# A nanobody against an AlpA family transcriptional regulator

The target is an AlpA family transcriptional regulator from Desulfuromonadales, possibly a single domain of it: MKTQTRDNKNTETPATAEPFVSVKIAAEFLGIPENTCYKLALSRKVPSYKAGKLRRFKLSELAAWMESNRVAAGE

The binder begins as this 119-residue nanobody: QVQLQESGGGLVQSGGSLRLSCAASRNVPRLYTMGWYRQAPGNQRELVASITLVGYTRYVDSVKGRFTISRDIAENTVYLQMNSLNPEDTAVYYCKGIGLARGRVVYYWGKGTQVTVSS

Computed backbone of the complex, before any changes:
């Protein structure tokens, strides 16, 4: 048993799982009205999760979506 | 330490134009949404305009048709073209950027630039 700690790297146990956020927080992040955010989620234009009647979001997925759909400079 | 730097404010006559710019320092991560807020003396800071990475824009009603927000994504920079200014537009204008760290929103604010519109 080497000073086991050589393996100080396999550390990733407490899943710092990214929290889900509400449509309000998602819309603020996206810079759009809540109703617009909700409509984009319903039409599957942005990634979302359905929890009963609620829509939930992960900000990292919304960020990736924006990167994939960014408008190139030069308008 | 200043992470967003505004420029372009100043004194202008009613009916005139100004163009505000806001550049993020190189140590600021990708900003997904950027915008402009303003605060007149005695008032709360209010949204003026915002623009997202995908090109969605929002404006407060009082500036629609007169102000245009745009951005240079590669330079992490946002602009506000202000036309047909009137004295009610007098305020300190603040740049805001919205980033992401570890799944959480991180907000960046500039120090503000004064815009004064004389009658």
């Amino acid at each position: 048993m080497k000073t086991q700690t050589r393996d100080n790297k396999n550390t990733e146990t407490p899943a710092t799982a990214e929290p889900f956020v509400s449509v309000k927080i998602a819309a603020e992040f996206l810079g759009i009205p809540e109703n617009t955010c909700y409509k984009l989620a319903l039409s599957r234009k942005v990634p979302s999760y359905k929890a009963g009647k609620l829509r939930r979001f992960k900000l990292s997925e919304l960020a990736a979506w924006m990167e994939s759909n960014r408008v190139a400079a030069g308008e | 330490q200043v992470q967003l730097q505004e420029s372009g404010g100043g004194l202008v006559q009613s009916g005139g134009s100004l163009r505000l710019s806001c550049a993020a320092s190189r140590n600021v991560p990708r900003l997904y949404t950027m915008g402009w807020y303003r605060q007149a003396p005695g008032n709360q800071r209010e949204l003026v305009a915002s623009i997202t990475l995908v090109g969605y824009t929002r404006y407060v009603d009082s500036v629609k048709g007169r102000f245009t927000i745009s951005r240079d994504i590669a330079e992490n920079t946002v602009y506000l073209q202000m036309n047909s200014l009137n004295p009610e537009d007098t305020a300190v204008y603040y740049c805001k950027g919205i980033g992401l760290a570890r799944g959480r929103v991180v907000y960046y604010w500039g120090k503000g630039t004064q815009v004064t519109v004389s009658s």

The site centers on a hydrophobic helical surface of the target that includes F29, L59, A63, W65 and M66. Around it lie acidic E28 and E67, basic R70, and a loop running from G31 to P33. All three binder CDRs reach this site. Numbering is sequential along each chain and follows no antibody scheme.

Every structure here is computed, so each effect on binding is a prediction, not a measurement. Each step makes substitutions in the template, the best design so far, which changes only when a variant surpasses it.

Step 1. Y32F+S50E alters binder Y32, which lies in CDR1 against target F29, A63, M66 and E67, and binder S50, which grazes target G31 from CDR2. The variant is predicted to underperform the template. No reliable pose emerges, so its contacts are unknown. Either the missing hydroxyl or the new charge at the interface could be responsible.

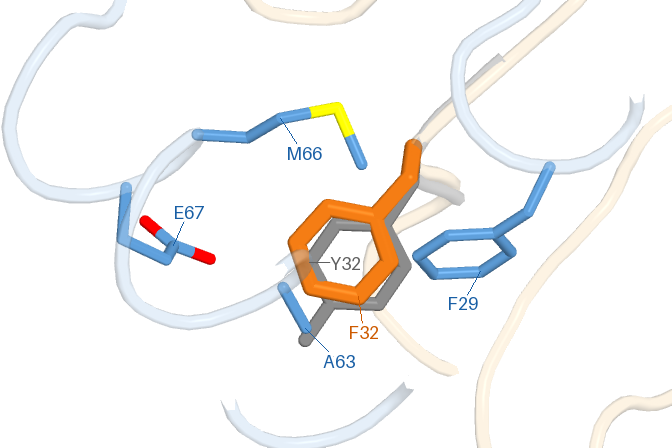
Y32F, overlaid on the template's pose near target F29, A63, M66 and E67, with the old side chain gray, the new one orange and target residues blue. In every panel, a dashed line is a polar contact in that particular model; the description keeps to bonds found in a majority of the models.

Step 2. Y32F+T33R removes the same hydroxyl and replaces binder T33, which hydrogen-bonds to the backbone of target F29. Predicted binding deteriorates, and the placement of the binder is uncertain. Arginine may be too long for a spot so near the target backbone, but its effect cannot be separated from that of Y32F.

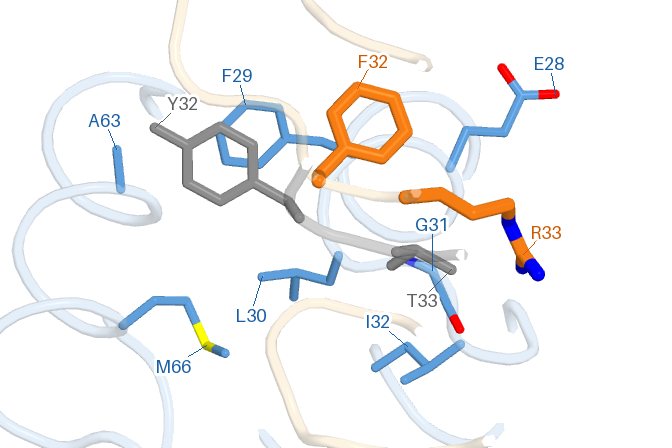
Y32F+T33R beside target E28 to I32, A63 and M66.

Step 3. L100V shortens a CDR3 leucine that rests on target F29, L59 and S60. Swapped into the template, it is expected to impair binding. The model yields no dependable complex. Since valine is also hydrophobic, the likely problem is its shorter reach or different branching.

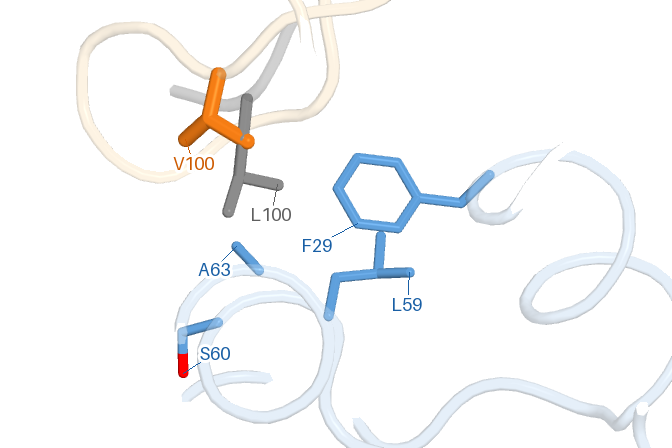
L100V, overlaid on the template's pose near target F29, L59, S60 and A63.

Step 4. T33I+L53P replaces the hydrogen-bonding threonine and CDR2's L53, which covers target M66, E67 and R70 and forms a backbone hydrogen bond with target V71. The variant is predicted to fall short of the template, with no clear pose. Isoleucine lacks a hydroxyl, while proline lacks a backbone NH and constrains the loop. Either could cost a hydrogen bond.

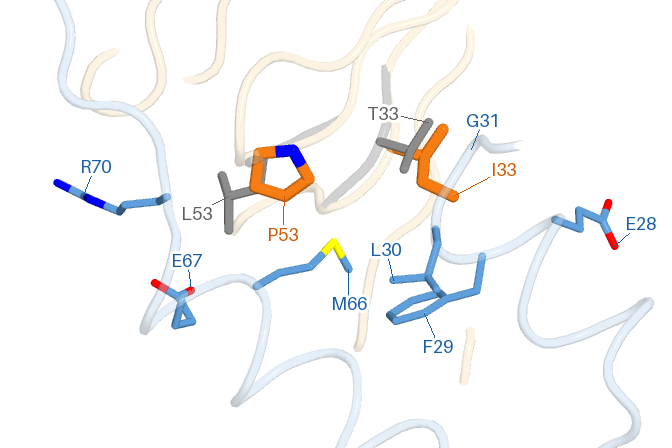
T33I+L53P, overlaid on the template's pose near target E28 to G31, M66, E67 and R70.

Step 5. V54D changes the CDR2 valine that sits against target W65, M66 and N69. Modeled binding weakens, and the complex is poorly defined. A carboxylate pressed against tryptophan and methionine would probably lose its water without gaining a charged partner.

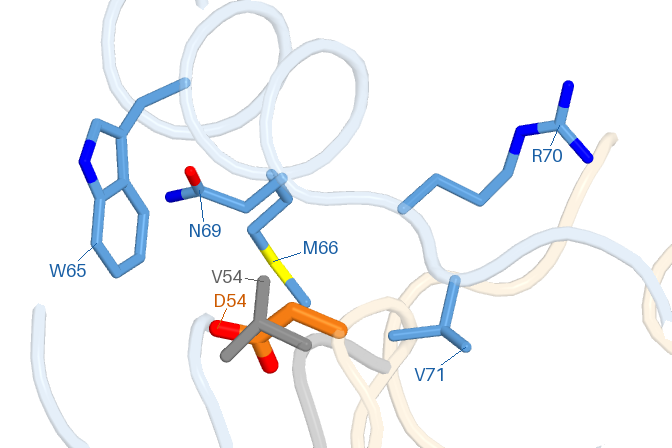
V54D beside target W65, M66, N69, R70 and V71.

Step 6. Y32M+S50Y revisits the binder tyrosine on target F29, A63, M66 and E67 and the serine near target G31. In the template, this pair is predicted to impair binding. No trustworthy pose results. Methionine may be a poor stand-in for a flat ring, or the new tyrosine may crowd the target loop.

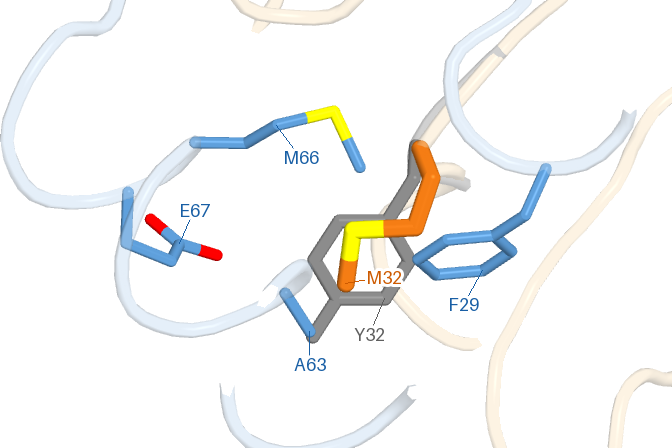
Y32M, overlaid on the template's pose near target F29, A63, M66 and E67.

Step 7. V54I+G103A enlarges the binder valine on target W65, M66 and N69, along with a CDR3 glycine that skims target E18, P19 and L59. The variant is predicted to perform about like the template, which stays in place. I54 keeps the valine's partners and A103 settles against target E18, while binder L100 loses target S60. These small shifts may offset one another.

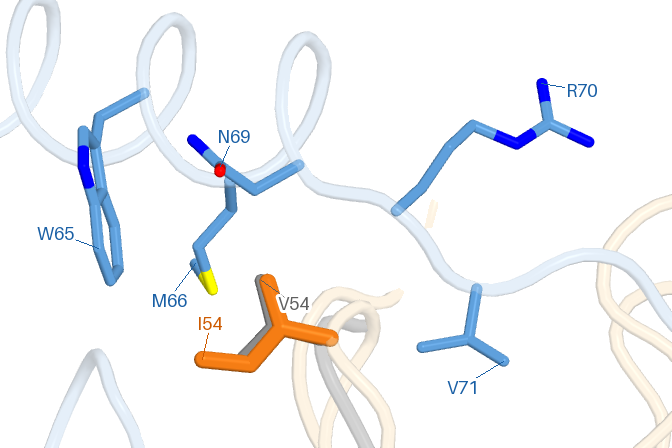
V54I beside target W65, M66, N69, R70 and V71.

Step 8. R30K+L53E changes CDR1's R30, which forms a salt bridge with target E67 close to the like-charged target R70, and the binder leucine over target M66, E67 and R70. Computed binding deteriorates, and the pose is unresolved. Glutamate would bring negative charge next to target E67 and withdraw nonpolar cover from M66, though the shorter lysine may also matter.

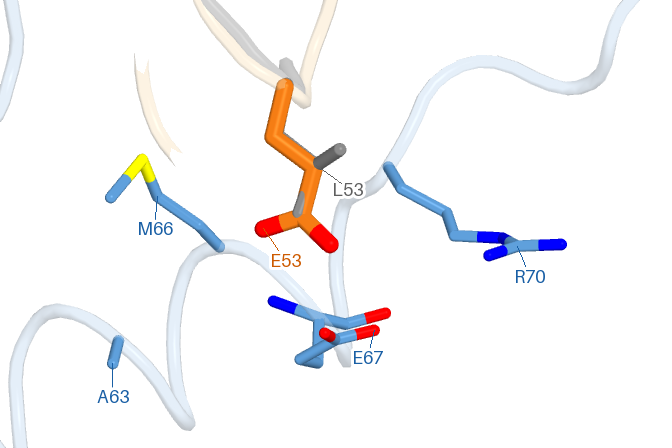
L53E, overlaid on the template's pose near target A63, M66, E67 and R70.

Step 9. R30I+V54G replaces the arginine paired with target E67 and the valine on target W65, M66 and N69. The pair is expected to impair binding severely. The model cannot place the binder with confidence. Isoleucine cannot form a salt bridge and glycine has no side chain to bury, so both losses may contribute.

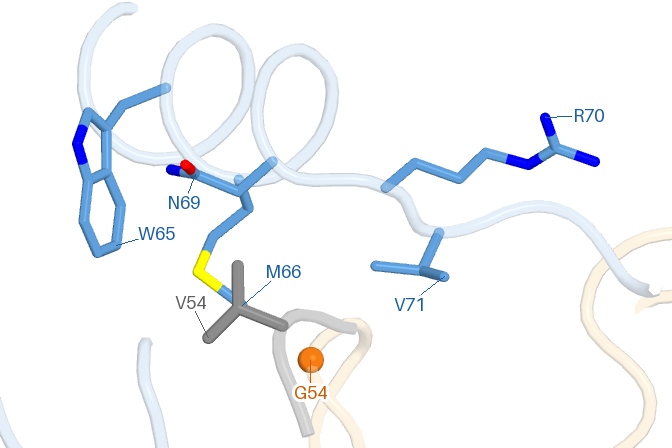
V54G beside target W65, M66, N69, R70 and V71.

Step 10. Y32R+Y56H replaces two binder tyrosines, one on target F29, A63, M66 and E67, the other in CDR2 against target I32. The variant is predicted to underperform the template by a wide margin, again without a reliable pose. Both replacements are more polar, which probably suits these largely nonpolar partners poorly.

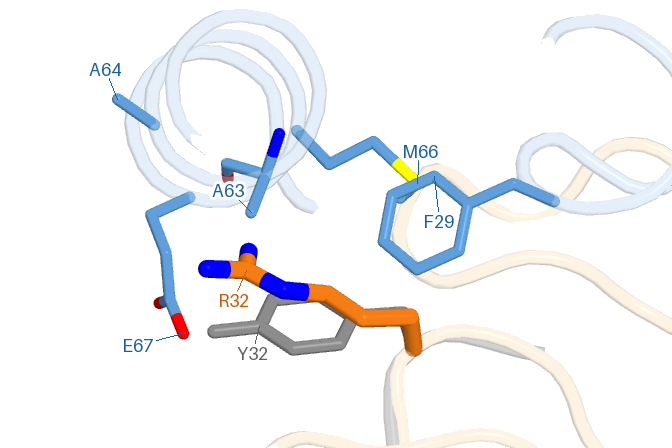
Y32R, overlaid on the template's pose near target F29, A63, A64, M66 and E67.

Step 11. Y107R changes a CDR3 tyrosine that leans on target E28 and hydrogen-bonds to it. Predicted binding improves, and the variant becomes the template. R107 still lies along E28 and now forms a salt bridge with it. Binder T33 also gains contact with target G31, and binder R104 with target P19. Giving the glutamate an oppositely charged partner is the likely benefit.

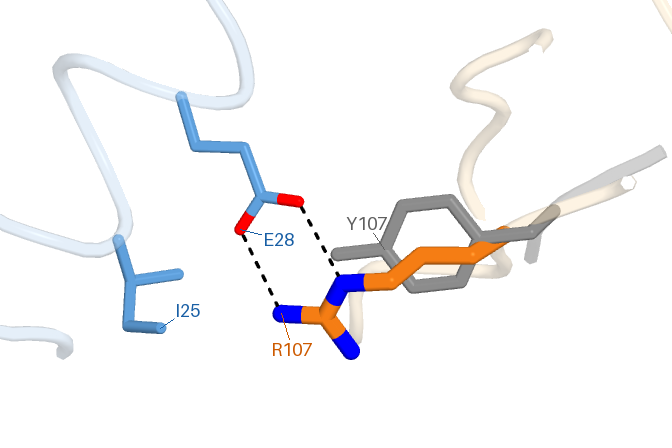
Y107R beside target I25 and E28.

Step 12. G103P changes the binder glycine lying just within reach of target E18, P19 and L59. Swapped into the template, it is predicted to impair binding. P103 meets target P19, but binder R104 loses that residue and binder R107 fits less closely along target E28. Proline's rigid backbone may shift the neighboring stretch of CDR3.

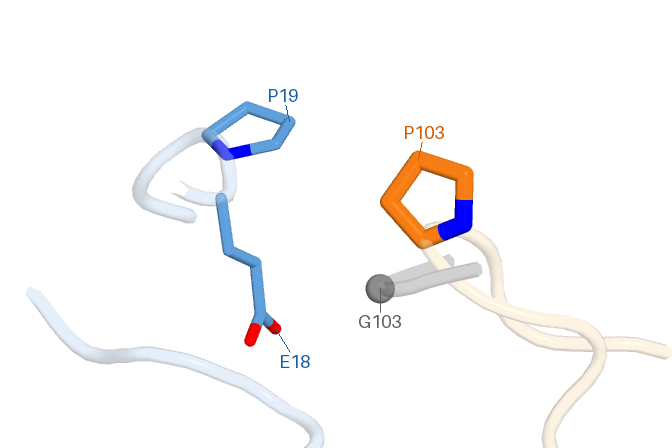
G103P beside target E18 and P19.

Step 13. G55N adds a side chain to a CDR2 glycine that only brushes target V71. The variant is expected to perform much like the template and is not carried forward. N55 remains marginal, and binder L53 loses its backbone hydrogen bond to V71, which suggests that this bond contributes little.

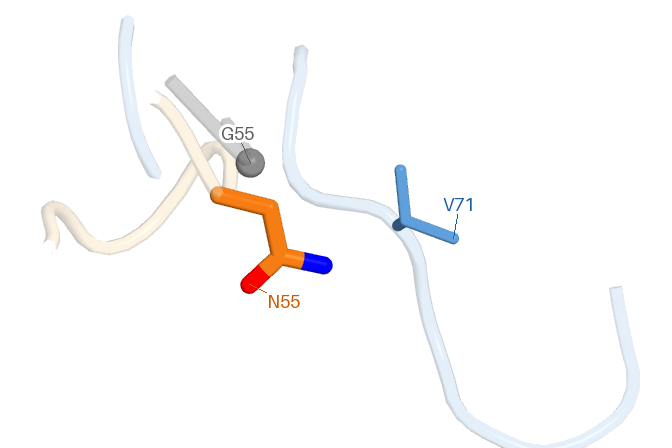
G55N beside target V71.

Step 14. Y32L+V54R changes the binder tyrosine on target F29, A63, M66 and E67 and the valine on target W65, M66 and N69. Modeled binding deteriorates sharply, and no credible pose is found. Arginine would put a charge on a hydrophobic patch near target R70, and leucine may not fill the space left by the ring.

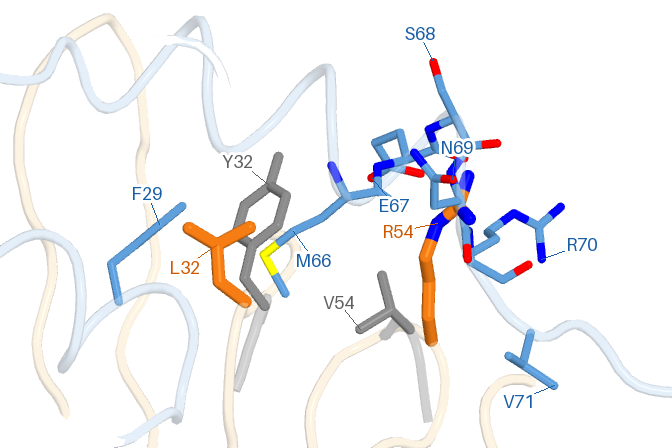
Y32L+V54R, overlaid on the template's pose near target F29 and M66 to V71.

Step 15. L53I+V54M changes adjacent CDR2 residues, the leucine on target M66, E67, R70 and V71 and the valine on target W65, M66 and N69. The pair is predicted to boost binding, and both enter the template. M54 keeps the valine's partners, while I53 keeps M66 and E67 but loses R70 and the V71 hydrogen bond. Binder R30 draws closer to target E67 and binder T52 to target M66, as binder T33 leaves target G31. A better fit around M66 is plausible, but neither substitution can take sole credit.

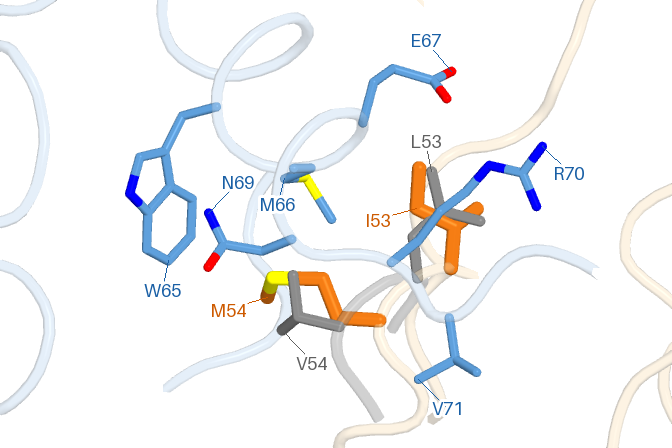
L53I+V54M beside target W65, M66, E67, N69, R70 and V71.

Step 16. T52N+V105L changes a CDR2 threonine now resting on target M66 and a CDR3 valine that hardly reaches target I25 and L59. The variant is predicted to outperform the template and replaces it. N52 retains M66 and hydrogen-bonds to the backbone of target L30, while L105 lies against target I25, E28 and F29. Binder T33 regains target G31, adding a hydrogen bond to its backbone, and binder Y56 loses touch with it. The new hydrogen bonds, the leucine's longer reach, or both may explain the gain.

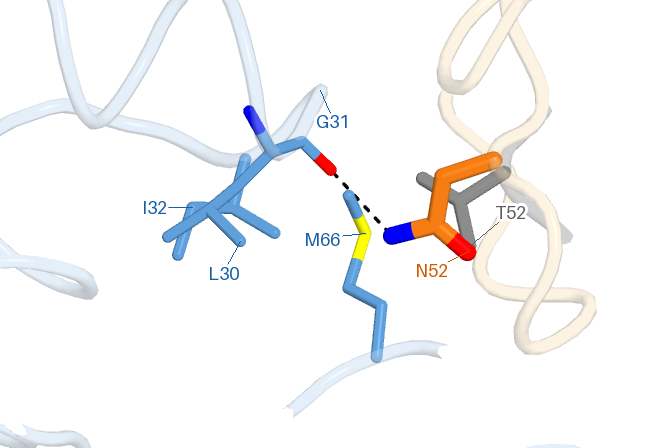
T52N beside target L30, G31, I32 and M66.

Step 17. M54F puts a ring in place of the binder methionine on target W65, M66 and N69. Predicted binding deteriorates. F54 keeps those partners and adds target R70, but binder I53 loses target E67. The rigid ring may displace its neighbor where flexible methionine can adapt.

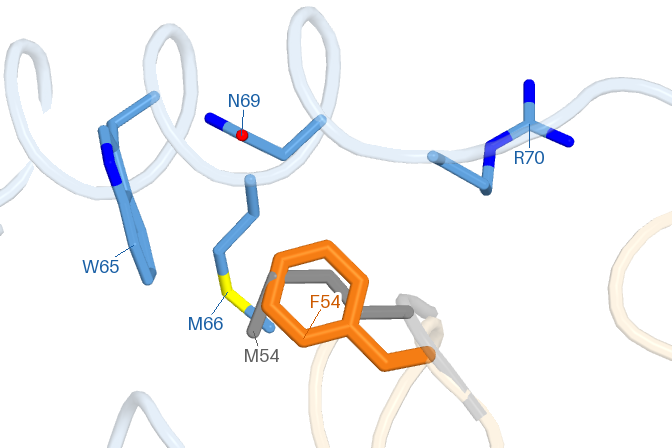
M54F beside target W65, M66, N69 and R70.

Step 18. R58N+R107Y changes a CDR2 arginine lying on target I32 and P33 and the CDR3 arginine paired with target E28. Swapped into the template, the pair is expected to impair binding. N58 makes no lasting contact, and Y107 trades the salt bridge for a hydrogen bond and contact with E28. Binder L105 gains target L59. The result agrees with step 11, although losing R58 may contribute too.

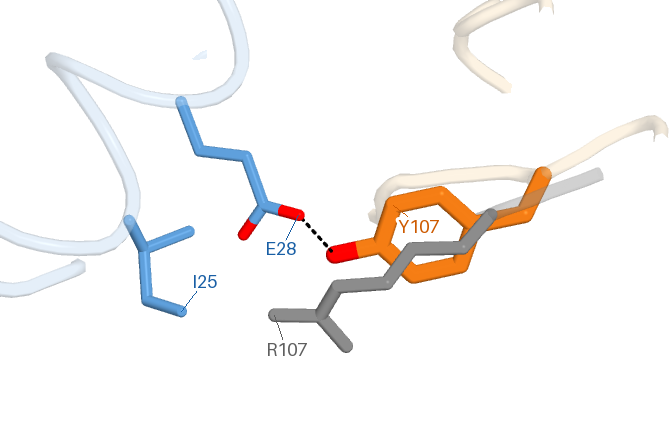
R107Y beside target I25 and E28.

The best design is the template from step 16, carrying T52N+L53I+V54M+V105L+Y107R. It has a confidently modeled interface and is predicted to bind far better than the starting nanobody.

Its sequence is: QVQLQESGGGLVQSGGSLRLSCAASRNVPRLYTMGWYRQAPGNQRELVASINIMGYTRYVDSVKGRFTISRDIAENTVYLQMNSLNPEDTAVYYCKGIGLARGRLVRYWGKGTQVTVSS

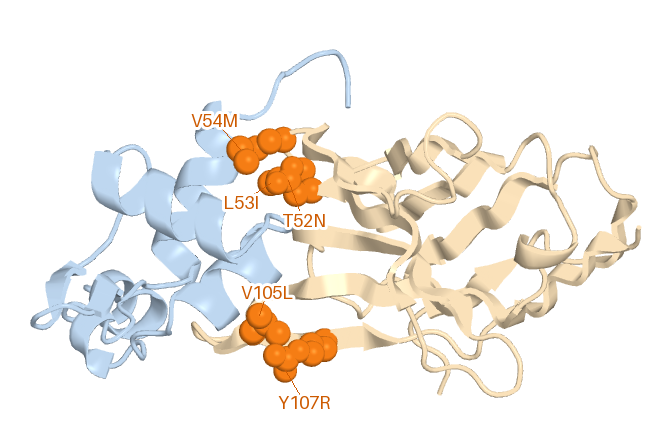
The final complex, with the target pale blue, the binder pale orange and side chains that differ from the start as orange spheres.

Against this target, the predictions favor well-fitted nonpolar cover over F29 and M66. Binder Y32 spans both, and every variant replacing it fares worse, though it is never changed alone. Binder I98, L100 and L105 surround target F29, with leucine preferred to valine at 100. Binder I53 and M54 cover target M66, and position 54 appears to suit a medium-sized aliphatic or flexible nonpolar side chain.

Around this core, the models favor positive charge facing the target's glutamates: binder R107 and K96 at E28, and binder R30 at E67. Small polar side chains, binder T33 and N52, suit the target backbone from F29 to G31, while the larger binder Y56 and R58 cover target I32 and P33. The clearest things to avoid are aspartate or phenylalanine at 54, a shortened side chain at 100 and proline at 103. Paired substitutions also argue, less directly, against glycine or arginine at 54, glutamate or proline at 53, and giving up the ring at 32.